# Designing an antibody Fv against RlpA

The target is the probable endolytic peptidoglycan transglycosylase RlpA from Cyanophyceae: MAAHGLGETRQTFNGTASWYGPYFHGRQTATGETFNQHDLTAAHKTLPFGTYLKVRNQLNGKSVVVRINDRGPYIGDRSLDLSYAAAQCLGGDRVGLIPYQATILAPGVPQAWQSDVVATLP

The starting Fv is: VH: EVKLVESGPELKKPGETVKISCKASGFTSTDQAINWVKQAPGKGLKWMGWIDLNTGKTTYADDFKGRFAFSLETSASTAYLQINNLKNEDTATYFCAREKNREPGFAYWGQGTTLTVSS VL: DIVMTQAPATLSVTPGDRVSLSCRASQSISRFLYWYQQKSHESPRLLLKYFKELASGIPSRFSGSGSGSDFTLTINSVEPEDVGMYYCQNAFTVQTTFGGGTKLEIK

Predicted starting complex, target first:
Amino acid sequence: MAAHGLGETRQTFNGTASWYGPYFHGRQTATGETFNQHDLTAAHKTLPFGTYLKVRNQLNGKSVVVRINDRGPYIGDRSLDLSYAAAQCLGGDRVGLIPYQATILAPGVPQAWQSDVVATLP
Amino acid sequence: EVKLVESGPELKKPGETVKISCKASGFTSTDQAINWVKQAPGKGLKWMGWIDLNTGKTTYADDFKGRFAFSLETSASTAYLQINNLKNEDTATYFCAREKNREPGFAYWGQGTTLTVSS
Amino acid sequence: DIVMTQAPATLSVTPGDRVSLSCRASQSISRFLYWYQQKSHESPRLLLKYFKELASGIPSRFSGSGSGSDFTLTINSVEPEDVGMYYCQNAFTVQTTFGGGTKLEIK
């Protein structure tokens, strides 16, 4: 079960991921936030910013949950760029490219239904 | 078609200050860092650091924390390298350079600015 | 900082030769090794990305191989226009570093 009350949807896709080393640490991402190599984040060409993915390394079965906060990659057949921390979680920091399957995560319960305060609003 | 165009050659004396410019054209809003690279005569390339043209945030290489300052002109897409209290060892060609599409490596280079510091 | 060591310092060749230039990192940099060519009085030009991928417009006679700390640039058949300096770059760490360079010259 992903953090923040997110559950797996049926939306899955496969691809090849690359990853950043520390090189871009401190640079601005496409959302305007500062890239932090220790955060579990990724770049994707078209997914909405803030999308959470469960990414599974198809070679070793390890998984990590990442948040999309950047655009790219734009080279080769790669479809996902992982932060350094995310790549380490997948055991992929010793290889160049990671074949992956991703599952889009979504809230399991709408936030409004989890709060008694919402039930009392006009 | 990103282009990086640097200011012309500089002849200076020790103790003076120089400001070298790098005008970028064809910039996109997604990758805005400009790197500076020093090459002393007959020597190799030495990375000096970068400045983000959107935020003005800087990172300096360890050997360039001191007399070196990066700045920007927001309305002109221009980065600056300022070197204070010039020394003879500052004699070099200074390049600005940029990554492409958040990939490591410098896909774009300015033509270089030659600085000569002599008594 | 990661120290990048290039060898040989100078390589004298005949056009048509197959040549190899060495680059070693003081610790693993994974695949984040980049190669540049610099001709006399010119800016550097990016040759290879991720130790082996050709940059845009680079002829196929250039190729790269290696592992996390040992890398090789190969020129399959040297042409006269290949004369110049060749630099490798660690693009793994925030403090990116270049090797000392290899000069390629024609006998």

Every structure and binding outcome here is computed rather than measured.

## The light-chain loops and the rim of the site

The first mutant is H:N101->S + H:G105->L + L:F32->N + L:F92->Y (H: and L: mark the sequentially numbered heavy and light chains; unprefixed residues are the target's). H:N101 contacts Y74, H:G105 grazes Y23, and both phenylalanines lie against W19 and G21, with L:F92 also reaching P22 and Y84. The model expects greatly diminished binding. It cannot place this mutant reliably, so the cause is unclear, and the starting design remains the template.

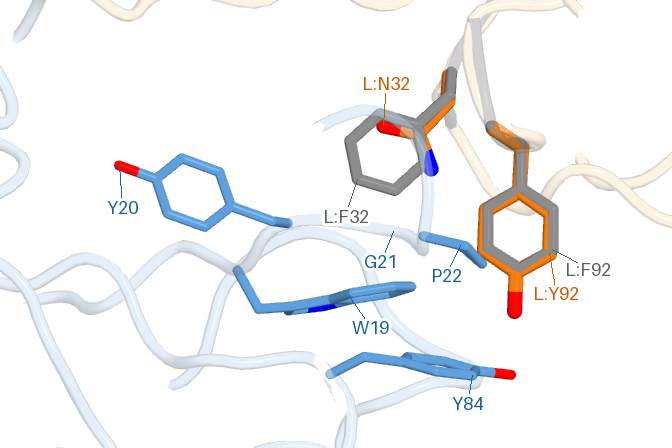
L:F92->Y and L:F32->N are overlaid on the earlier pose near W19, G21 and P22, with old side chains gray, new ones orange and target residues blue. Dashes in these pictures mark polar contacts in a single prediction; the text goes by what most predictions agree on, which may be fewer bonds.

Next is H:A33->V + H:D52->K + L:T93->E + L:V94->L. H:A33 sits against R27, H:D52 skims Q28, and L:T93 and L:V94 border P22. This variant is thought to be less able to bind. H:K52 hydrogen-bonds to the G26 backbone, but H:K57 loses its own bond there, and L:L94 only grazes P22. Putting a lysine beside the positive R27 may also cost something.

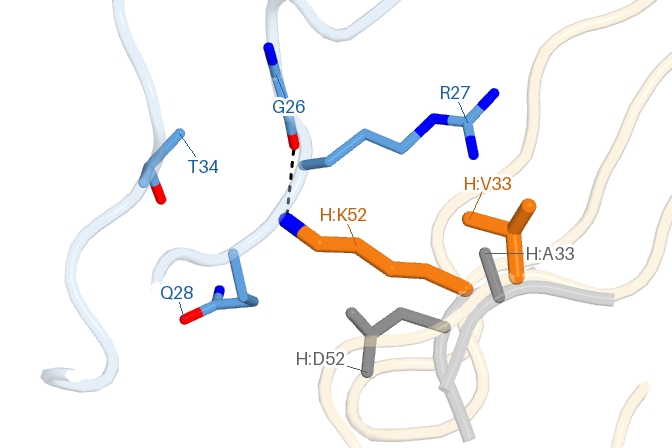
H:D52->K and H:A33->V are shown with G26, R27 and Q28.

In H:T30->A + L:E53->Y, the threonine has no stable contact and the glutamate only brushes I75. The mutant is predicted to bind more strongly and becomes the template. L:Y53 lies against I75 and G76, a nonpolar surface that probably suits a ring better than a carboxylate. H:A30 makes only light contact, while neighbouring H:D31 gains a salt bridge to R27. Either substitution could be responsible.

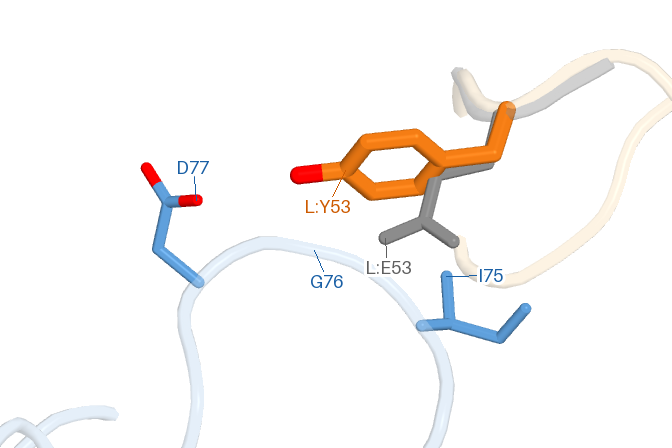
L:E53->Y is shown by I75 and G76, with the old binder overlaid on the new pose.

Then comes L:S30->N + L:K52->S + L:F92->L + L:T93->E. L:S30 grazes G96, L:K52 has no steady partner, L:F92 covers W19, G21 and P22, and L:T93 skims P22 and Y23. The modeled complex suggests tighter binding, and this mutant becomes the template. L:N30 meets W19, L:L92 keeps W19, P22 and the backbone hydrogen bond to Y23, and L:Y50 picks up L97. Leucine appears sufficient for this hydrophobic patch, though no substitution can be credited alone.

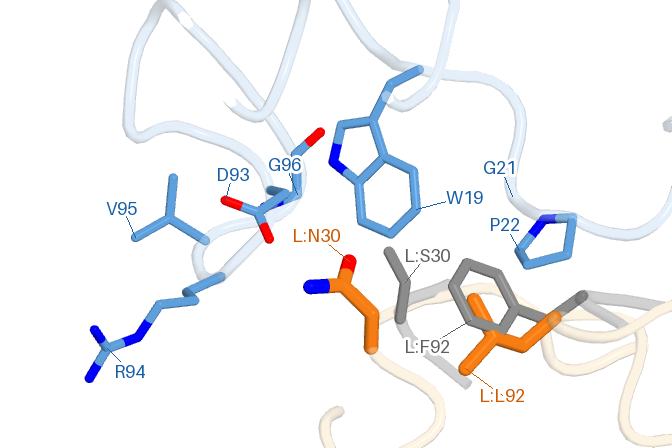
L:F92->L and L:S30->N are shown near W19, P22 and G96.

H:N101->S + L:R31->E + L:Y50->F + L:L92->V changes residues that contact Y74, G96 and L97, L97 again, and W19 and P22, respectively. Computed binding falls sharply. All four contacts fade, as does the backbone bond to Y23. Serine and valine are probably too short to reach their partners.

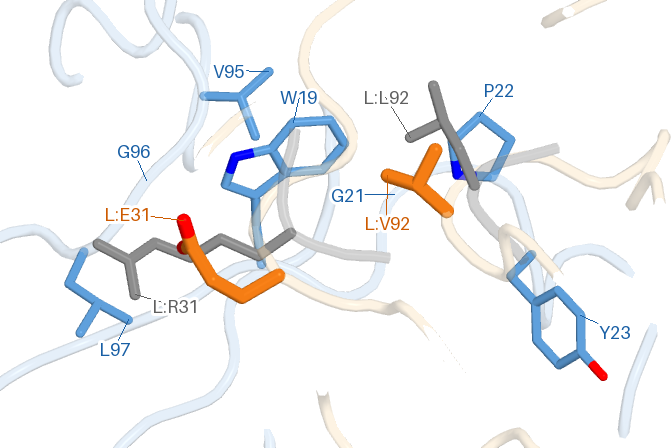
L:L92->V and L:R31->E are shown with W19, P22, Y23, G96 and L97.

## Around R27 and Q28, and across to W19

H:T55->L + L:R31->Y replaces a threonine resting on Q28 and the arginine lying along G96 and L97. Predicted affinity is badly compromised. L:Y31 hydrogen-bonds to the W19 backbone but leaves L97, H:L55 scarcely meets Q28, and the salt bridge between H:D31 and R27 disappears. The new bond apparently cannot make up for these losses.

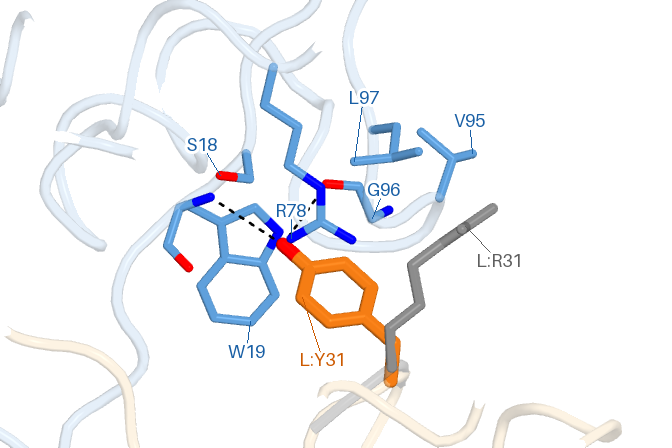
L:R31->Y is shown among W19, G96 and L97.

H:D31->W + H:N101->Y puts aromatics in place of the R27 salt bridge and the Y74 contact. The model expects much weaker binding. H:W31 meets F24, R27 and Q28, and H:Y101 hydrogen-bonds to D70 and the A30 backbone. However, H:A33 loses R27 and H:W50 loses G26, suggesting that the added bulk displaces its neighbours as well as removing a charge pair.

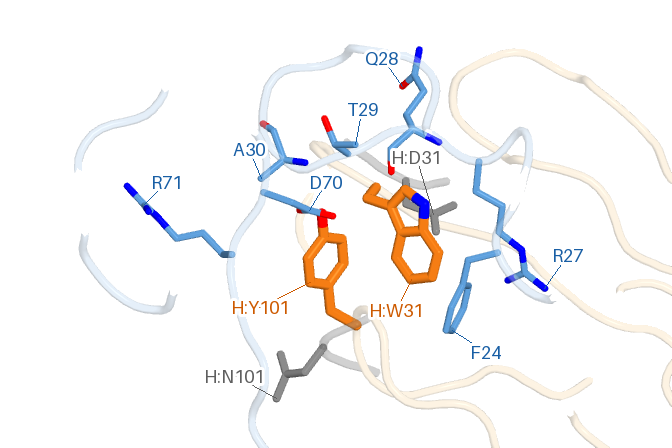
H:D31->W and H:N101->Y are shown with F24, R27, Q28, A30 and D70.

In H:A33->P + L:N30->E + L:Y53->F + L:E93->Q, the old residues touch R27, W19, I75 and G76, and, faintly, P22 and Y23. This variant is thought to be far less able to bind. H:P33 and L:F53 retain their contacts, but L:E30 slips off W19 and H:D31 loses R27. Proline may distort the first heavy-chain loop.

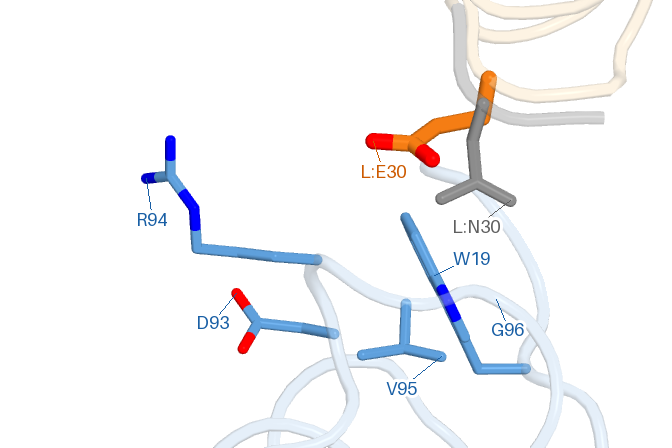
L:N30->E is shown near W19, D93 and R94.

L:F32->I + L:Y53->L removes the rings that face W19 and the I75–G76 stretch. The mutant is predicted to bind much more weakly. L:I32 finds no stable contact, and L:L53 keeps only I75. Hydrophobicity alone seems insufficient; the reach and flat face of a ring probably matter.

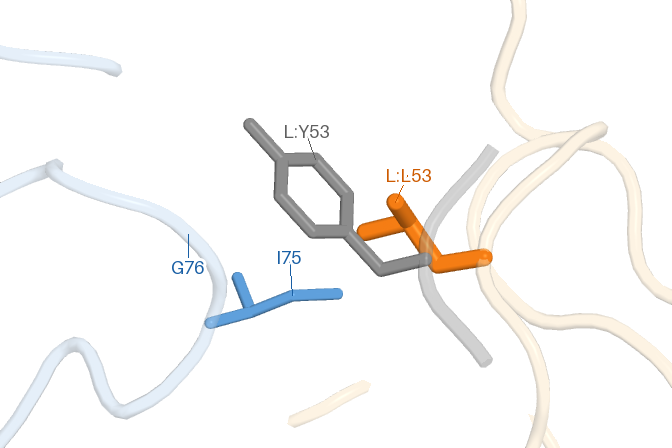
L:Y53->L is shown beside I75 and G76.

## The first heavy-chain loop and the L97 edge

H:A30->L + H:D31->P + H:D52->S + L:Y50->S alters residues that contact target A30, pair with R27, skim Q28 and touch L97, respectively. The modeled complex suggests looser binding. H:L30 keeps A30 and H:P31 meets Q28 through A30, but the salt bridge is gone and neither serine makes firm contact. The lost charge pair and L97 contact are plausible causes.

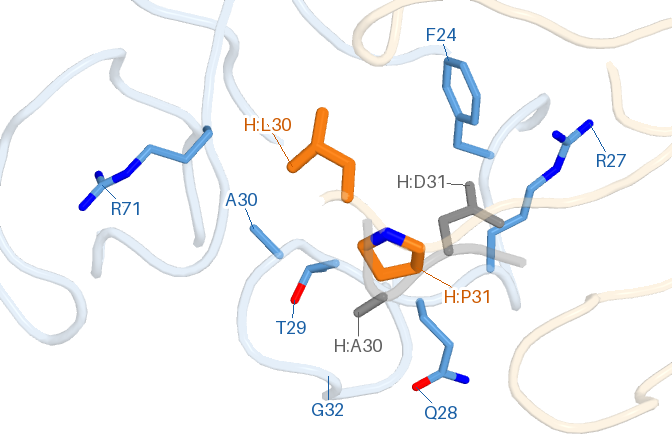
H:D31->P and H:A30->L are shown with R27, Q28, T29 and A30.

H:D31->P + L:Y50->R revisits the partners of R27 and L97. Computed binding is greatly reduced. H:P31 contacts only Q28, L:N30 loses W19, and L:R50 lands near R78. Repulsion between these arginines could explain why this mutant fares worse than the previous one, though they differ elsewhere too.

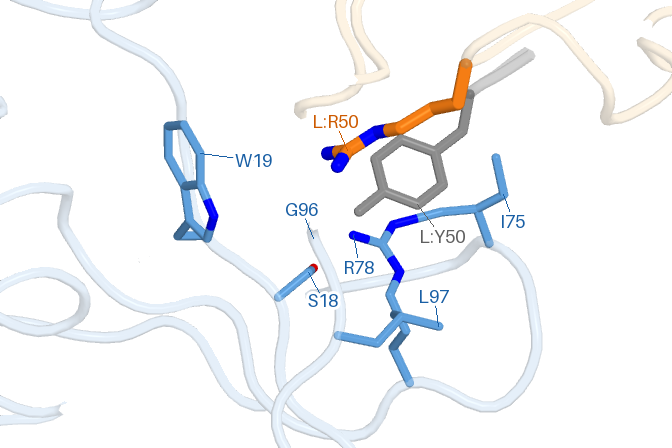
L:Y50->R is shown near I75, R78 and L97.

## The W19–P22 patch and the central loops

In H:D52->E + L:L92->K, the aspartate skims Q28 and the leucine covers W19 and P22. Predicted affinity drops steeply. H:E52 gains a hydrogen bond to the Q28 backbone, but H:D31 loses R27. L:K92 keeps the backbone bond to Y23 while leaving W19 and P22, suggesting that this bond needs a nonpolar side chain alongside it.

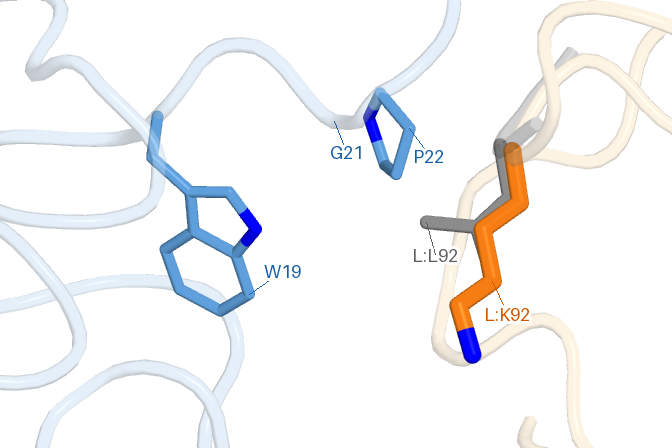
L:L92->K is shown with W19, G21 and P22.

H:T55->R + H:K57->S + L:K49->N + L:L92->V changes the partners of Q28, the G26 backbone, I75 and the W19–P22 patch. The model expects diminished binding. H:R55 adds hydrogen bonds to T34 and the G32 backbone, but the other three substitutions shorten side chains and their contacts weaken or vanish, probably outweighing that gain.

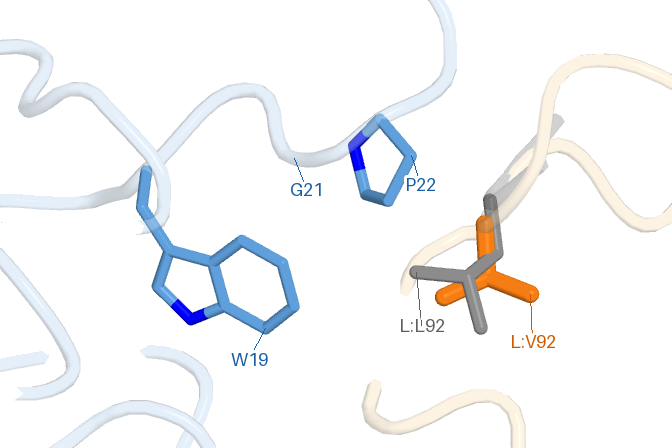
L:L92->V is shown by W19, G21 and P22.

H:D52->Y + H:E99->Y + H:N101->F + L:A91->V enlarges residues beside Q28, Y23 and Y74, including the glutamate that hydrogen-bonds to Y23 and pairs with R27. This variant is thought to be much less able to bind. No reliable pose emerges, so crowding and loss of the salt bridge are only conjectures.

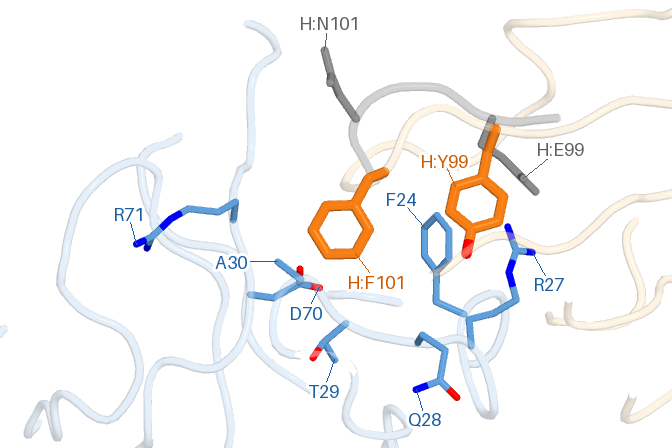
H:E99->Y and H:N101->F are overlaid on the earlier pose near F24, R27 and D70.

## What the target asks of a binder

The best design carries H:T30->A + L:S30->N + L:K52->S + L:E53->Y + L:F92->L + L:T93->E. It has a confidently modeled interface and is predicted to bind far better than the start.

Its sequence is: VH: EVKLVESGPELKKPGETVKISCKASGFTSADQAINWVKQAPGKGLKWMGWIDLNTGKTTYADDFKGRFAFSLETSASTAYLQINNLKNEDTATYFCAREKNREPGFAYWGQGTTLTVSS VL: DIVMTQAPATLSVTPGDRVSLSCRASQSINRFLYWYQQKSHESPRLLLKYFSYLASGIPSRFSGSGSGSDFTLTINSVEPEDVGMYYCQNALEVQTTFGGGTKLEIK

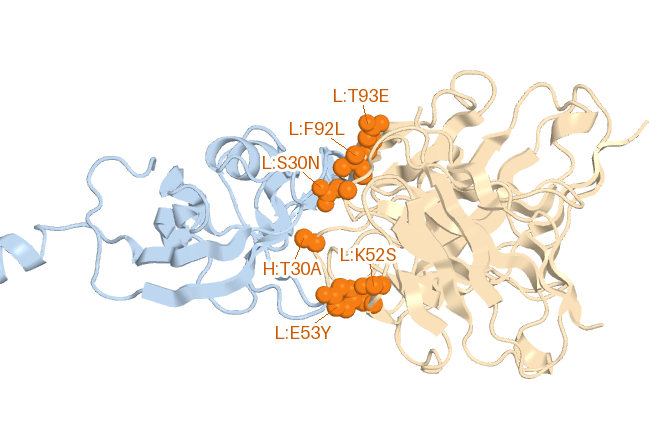
The final complex is shown with the target pale blue, the binder pale orange and side chains that differ from the start as orange spheres.

The predictions favor acidic H:D31 and H:E99 around R27, long H:K57 reaching the G26 backbone, and aromatic side chains at L:32 against W19 and L:53 over I75 and G76. L:92 suits leucine, which covers W19 and P22 while its backbone bonds to Y23. L:N30 adds to the W19 contact, and L:R31 and L:Y50 cover L97. H:W50 against G26 and R27, H:P104 against Y23 and F24, and the salt bridges from H:R102 to D70 and H:E103 to R78 also carry the interface, but were never varied.

The predictions disfavor valine or lysine at L:92, positive charge at L:50 near R78, replacing H:D31 or H:N101, and trading existing packing for new hydrogen bonds. Every mutant combines substitutions, so these single-position preferences remain inferences.